The target is aminodeoxychorismate lyase from the Microgenomates group of bacteria, possibly a single domain of it.

Target sequence: MELELAAKKAGLTQVEIITLASIIERESKGGKDSPIIAGILLKRWREGWPLQADATVQYALANQRNSMGKDWQEVDWWPTKLTKDDLKINSPYNTYQYKGLPPGPICNPGLASIEAIIYPQETDYWFYLSNSQGKIHYAKTAEEHSENIEKYLK

The binder is a nanobody, numbered sequentially along its chain, that starts as: QVQLQESGGGLVQPGGSLRLSCAASGDISSMDSVGWYRQAPGHQRELVAVKLLGGRTEYTESVKGRFTISRDNARKMVYLQMNSLKPEDTAVYYCNALQVFGRSTVGDYDNYWGQGTQVTVSS

Co-folded model of the target and the binder:
Amino acid sequence: MELELAAKKAGLTQVEIITLASIIERESKGGKDSPIIAGILLKRWREGWPLQADATVQYALANQRNSMGKDWQEVDWWPTKLTKDDLKINSPYNTYQYKGLPPGPICNPGLASIEAIIYPQETDYWFYLSNSQGKIHYAKTAEEHSENIEKYLK
Amino acid sequence: QVQLQESGGGLVQPGGSLRLSCAASGDISSMDSVGWYRQAPGHQRELVAVKLLGGRTEYTESVKGRFTISRDNARKMVYLQMNSLKPEDTAVYYCNALQVFGRSTVGDYDNYWGQGTQVTVSS
């Protein structure tokens, strides 16, 4: 397997690759978007921006709900709808609150997501969102992203 | 809830300098961008300078090389250093802070504006 060699070339550990790929796996439908999202996440991480990945908050919520011993039928293992208050969850997985990578992977990533982290696309984008049809819209600035929010999520 | 208050405007001769300050009532370290906009009479408000959370800055073309944006998160301040001022820089200058949320499950933003400070450049 060439993952160890690819990891050294990319300047990443195997744990870092798997952790980031697990976020890509949950944030992207694949295809051409995965390398672009990987480029955004890697830039954010390396430049000290919080990743702000909704999937890490979803994981943190699912993990807390399970650890509270709630009825199995009532547990939302992977909440699909987040609120603004959910982004404040106190968890080391919450990439809105903590810079850097979460403590570990949030799922088992597929090969395509791993490859996207090893071979990311260079990009000027810093933000992305997915509309109700799964199409990804990118932005270079918070202002452009707020315009995308108005246009595609409202 | 963040409130923004500008100061440092005034009357200056062409070629002069001013430093605008923007005091925030709360933490601005989590803002995805902070910036300065300006509006001259009869014109729409336009971007002057923005500083993104990663430290990247962008300027409108007419001010590049003359204006510098900076932020001091510990003091909750945003600054605009304006050098080599020209009559066309005459406007009300507004401080702005923007925080965006979410990718697909949360789509919202908080957009904060100050009340503005007048800058007048006259010979």

The site on the target includes a loop around W49, a stretch from T80 to L87, strand residues W126 to S130, and a helix running through A142, S146 and I149. The binder's CDR2 rests against the W49 loop, while CDR3 spans the other regions. All structures and binding changes described here are computational predictions, not observations. Each step is compared with the baseline, the best design so far.

The first step makes the change L98W in CDR3, where leucine lies against the target's A142 and E143. Predicted affinity falls. Tryptophan also reaches target S146, but binder L53 loses its backbone hydrogen bond to target W49, suggesting that the bulk is accommodated at some cost to this CDR2.

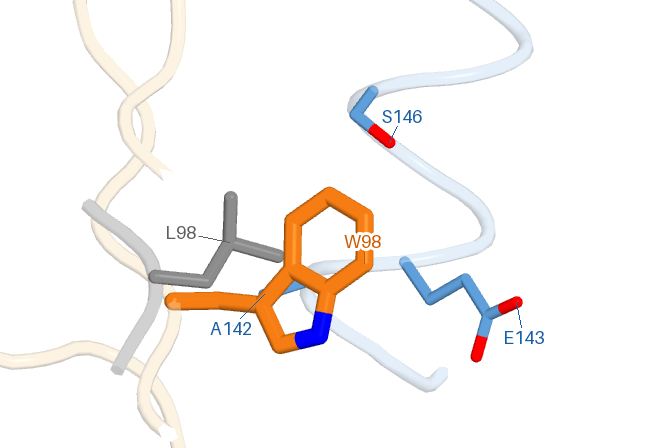
L98W beside A142, E143 and S146, with the old side chain gray, the new one orange and target residues blue. Each close-up shows one of several predicted models, with close polar atoms joined by dashes; a bond that most other predictions lack is treated as absent in the text.

G107R replaces a CDR3 glycine that only grazes the target's I149, L153 and K154. The predicted effect is negative. Arginine rests on target L153, which may not repay the lost backbone freedom or a positive charge near K154.

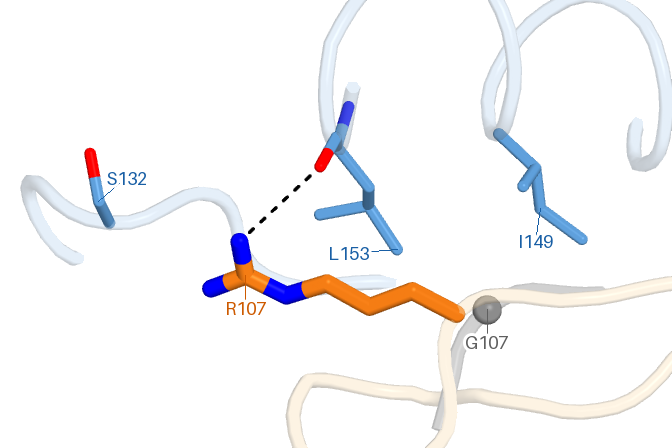
G107R with target S132, I149 and L153.

T105I and Y109L come together in CDR3. The threonine contacts target T80, K81 and L82; the tyrosine lies along S146, I149 and E150 and hydrogen-bonds to E150. Computed binding goes down sharply. The binder can no longer be placed reliably, so although both changes remove a hydroxyl, neither can be singled out.

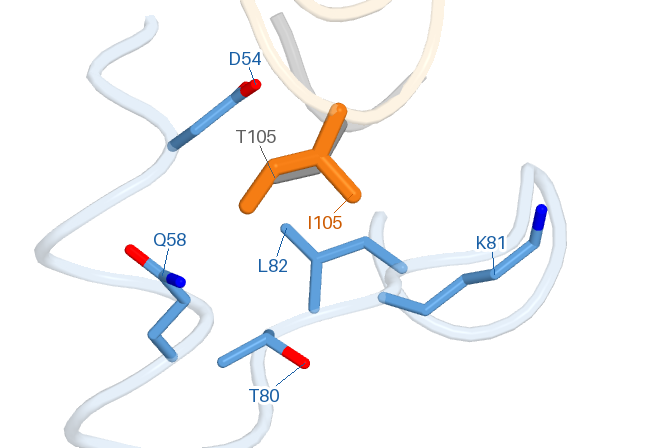
T105I with target T80, K81 and L82.

V100F enlarges a CDR3 valine seated among the target's F127, A142, H145 and S146. Predicted affinity rises, and the change enters the baseline. Phenylalanine keeps those partners and adds I149. It probably fills the space between strand and helix better, outweighing some packing lost elsewhere.

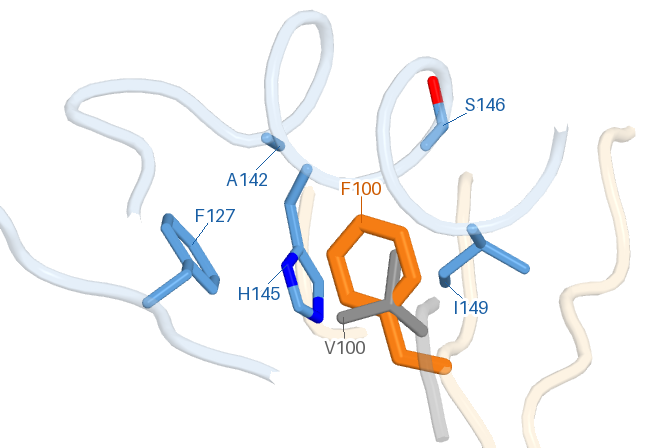
V100F among target F127, A142, H145, S146 and I149.

In CDR2, L52I alters a leucine that leans on target W49. Predicted affinity is lower. Isoleucine touches the same tryptophan, so the contacts do not explain the difference.

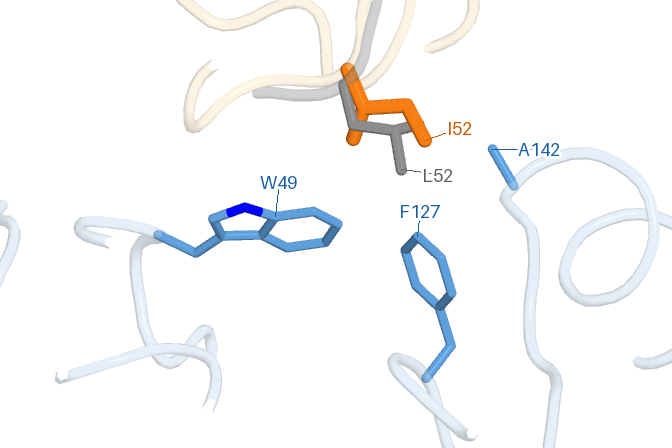
L52I with target W49, F127 and A142.

The next step pairs L52I, beside target W49, with G102F, at a CDR3 glycine whose backbone hydrogen-bonds to target Y96. Computed binding goes down. The binder shifts: F102 meets the target's R44, W49, P50, Q52 and F127, and I52 moves onto F127 and A142. Binder F100 loses much of its seat, which the new contacts apparently cannot offset.

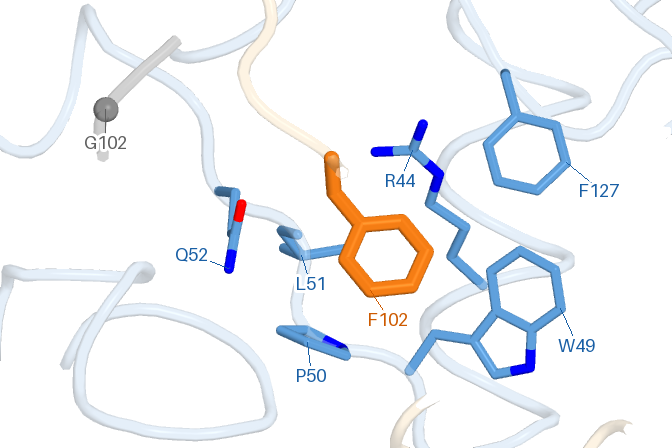
G102F near target R44, W49, Q52 and F127, with the old binder laid onto the new pose.

G102D and S104E replace the same glycine, bonded to target Y96, and a serine touching target S130. The predicted effect is strongly negative. Glutamate retains the S130 contact, but aspartate only brushes Y96 and I149. The lost hydrogen bond and the cost of partly burying two carboxylates may both contribute.

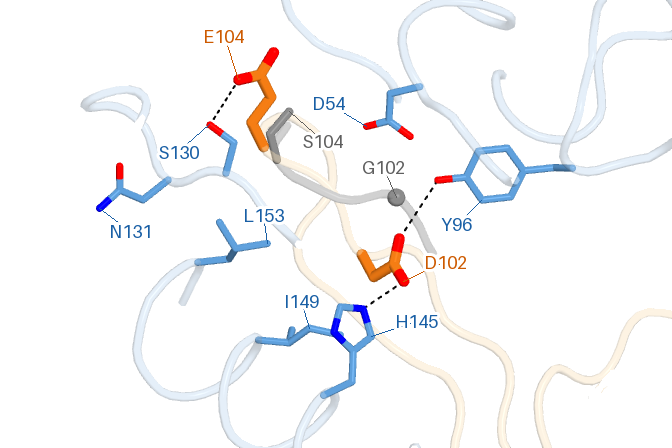
G102D and S104E with target D54, Y96, S130 and I149.

S104D puts a shorter acid in place of that serine beside target S130. Predicted affinity is essentially unchanged, and serine stays. The aspartate sits near the like charge of target D54, seemingly with little net penalty.

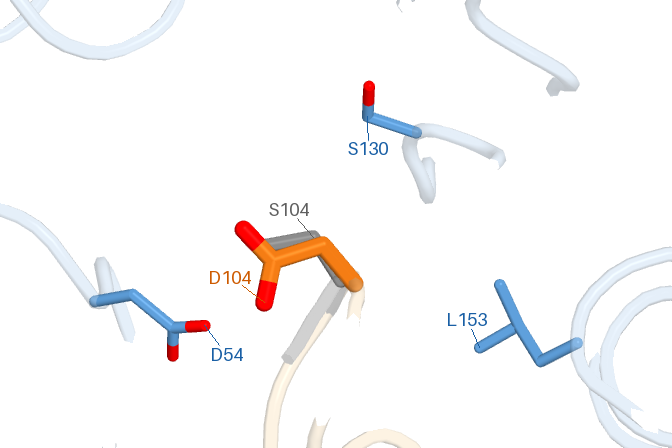
S104D with target D54, S130 and L153.

D108N and D110A neutralize two CDR3 aspartates, each salt-bridged to target K84. Predicted affinity falls steeply. Asparagine hydrogen-bonds to target K154, while alanine finds no lasting partner. Charge pairing with K84 probably matters, though the step does not separate the two bridges.

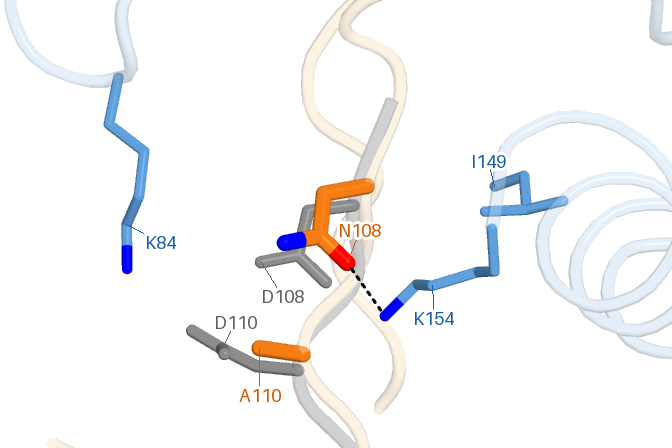
D108N and D110A with target K84, I149 and K154.

V106I adds a carbon to a CDR3 valine that, in this baseline, touches target T83. Computed binding goes up, and the change is kept. Isoleucine spans the target's L82, T83 and K84, suggesting a snugger fit. A new salt bridge from binder R56 to target E47 and a backbone hydrogen bond from binder S104 to target D54 may also help.

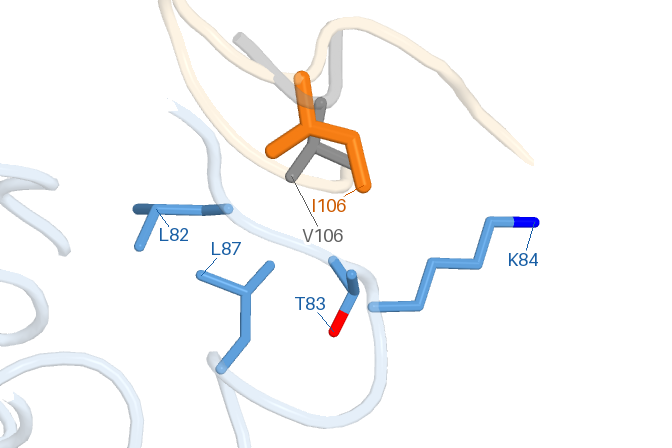
V106I against target L82, T83, K84 and L87.

G55D changes a CDR2 glycine with no stable target contact. The predicted effect is neutral, so the baseline stands. Aspartate just reaches target E47, and binder R56 loses its bridge to that residue, apparently at little cost.

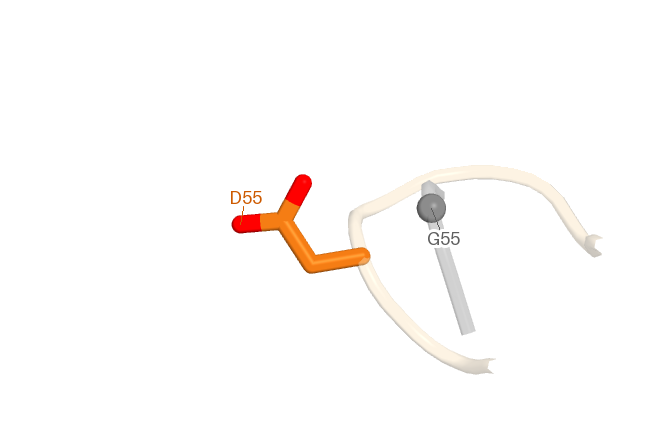
G55D, with no target residue close enough to be drawn.

L53A and L98W shrink a leucine on target P50 and enlarge another on target A142. Computed binding holds about level, and neither is adopted. Alanine contacts target W49 and tryptophan adds E143 and S146, while binder D110 loses its bridge to target K84. Gains and losses may cancel.

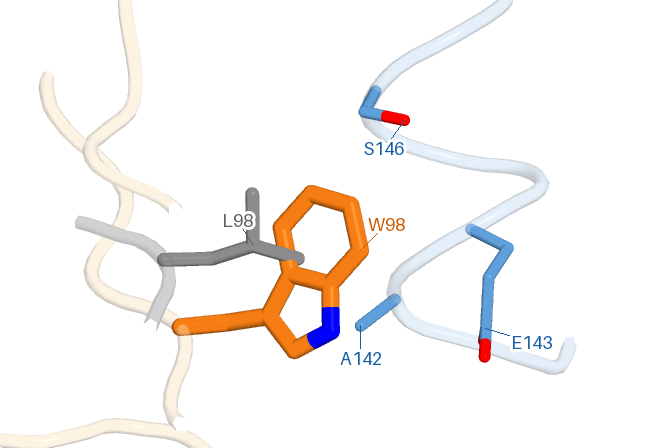
L98W with target A142, E143 and S146.

L53A is next combined with G55D, replacing the leucine on target P50 and the glycine without a steady partner. Predicted affinity is higher, and both are carried forward. A53 lies against target W49 and hydrogen-bonds to it through the backbone; D55 makes no lasting contact. Since G55D alone is neutral, the alanine seems important, perhaps letting the loop settle closer, though it may need the aspartate.

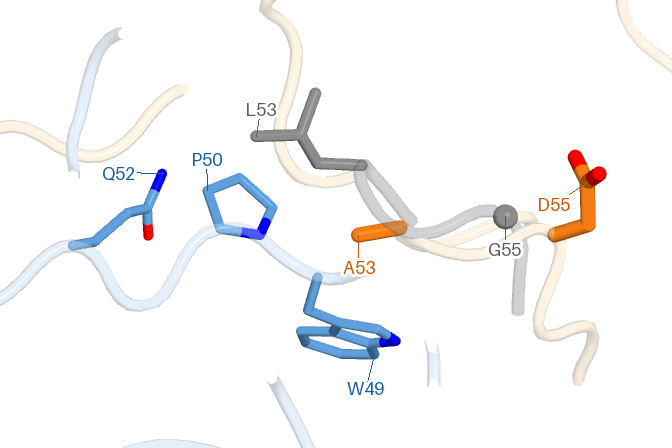
L53A and G55D with target W49, P50 and Q52.

L52S and R56F replace a CDR2 leucine on target W49 and an arginine on W49 and W126. Predicted affinity is much lower. Serine scarcely reaches W49, and phenylalanine lies on target T141 instead. Loosening both contacts with W49 at once is a plausible cause.

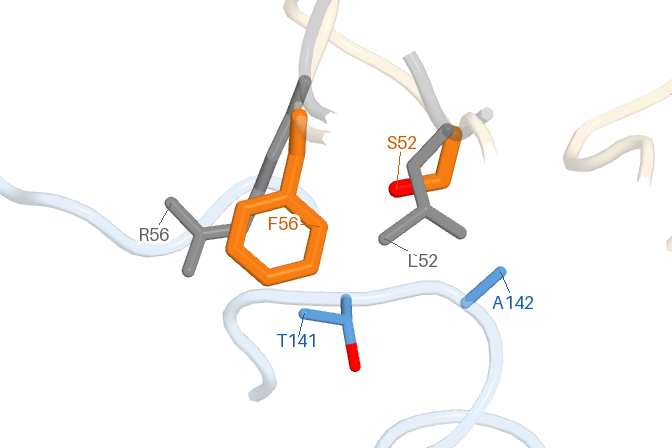
R56F and L52S near target T141 and A142, with the old binder laid onto the new pose.

Another step joins R56F, at the arginine on target W49 and W126, to L98W, at the leucine on target A142. Predicted affinity hardly moves, leaving the baseline in place. Phenylalanine keeps W126 and tryptophan covers more of the helix, perhaps balancing the loss of binder A53's hydrogen bond and binder D110's salt bridge.

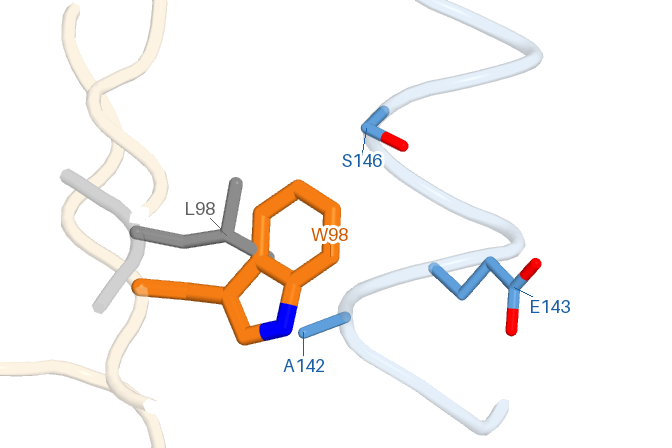
L98W alongside target A142, E143 and S146.

L52S and L98W replace the leucines on target W49 and A142, respectively. The predicted effect is positive, and both join the baseline. Serine stays on W49, and tryptophan covers A142, E143 and S146. Binder A53 trades its backbone hydrogen bond to target W49 for one to K99, and binder D55 bonds backbone to backbone with target E47. Tryptophan makes the same contacts whatever the outcome, so its value probably depends on how CDR2 settles, which a smaller residue at position 52 may ease.

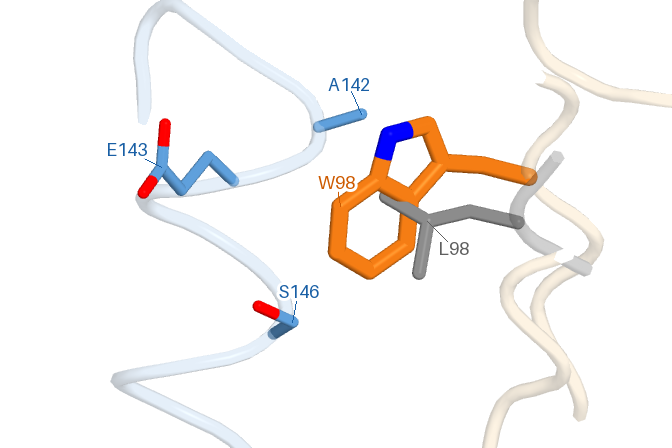
L98W against target A142, E143 and S146.

This design is the best overall, carrying L52S, L53A, G55D, L98W, V100F and V106I. Its predicted affinity is far higher than that of the start, and its interface is modelled with confidence.

Final sequence: QVQLQESGGGLVQPGGSLRLSCAASGDISSMDSVGWYRQAPGHQRELVAVKSAGDRTEYTESVKGRFTISRDNARKMVYLQMNSLKPEDTAVYYCNAWQFFGRSTIGDYDNYWGQGTQVTVSS

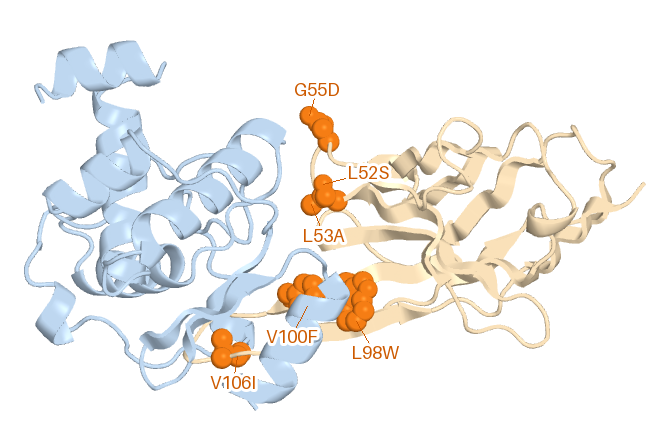
The final complex, with the target pale blue, the binder pale orange and side chains that differ from the start as orange spheres.

Against this target, the predictions favor an interface carried mainly by CDR3: an aromatic ring at binder position 100 between target F127 and the helix, isoleucine at 106 along target L82 to K84, and acidic character near K84, supplied in the best design by D108. They also favor keeping the binder's G102 and G107 and the pair T105 and Y109. Binder R103 hydrogen-bonds extensively to the target backbone, but is never varied.

In CDR2, the favored arrangement has small residues at 52 and 53 against target W49, with aspartate at 55 and arginine at 56. These preferences are coupled, since serine at 52 and tryptophan at 98 improve predicted binding only when tried together. The predictions argue against isoleucine at 52, combining serine there with phenylalanine at 56, and neutralizing both acids that face target K84.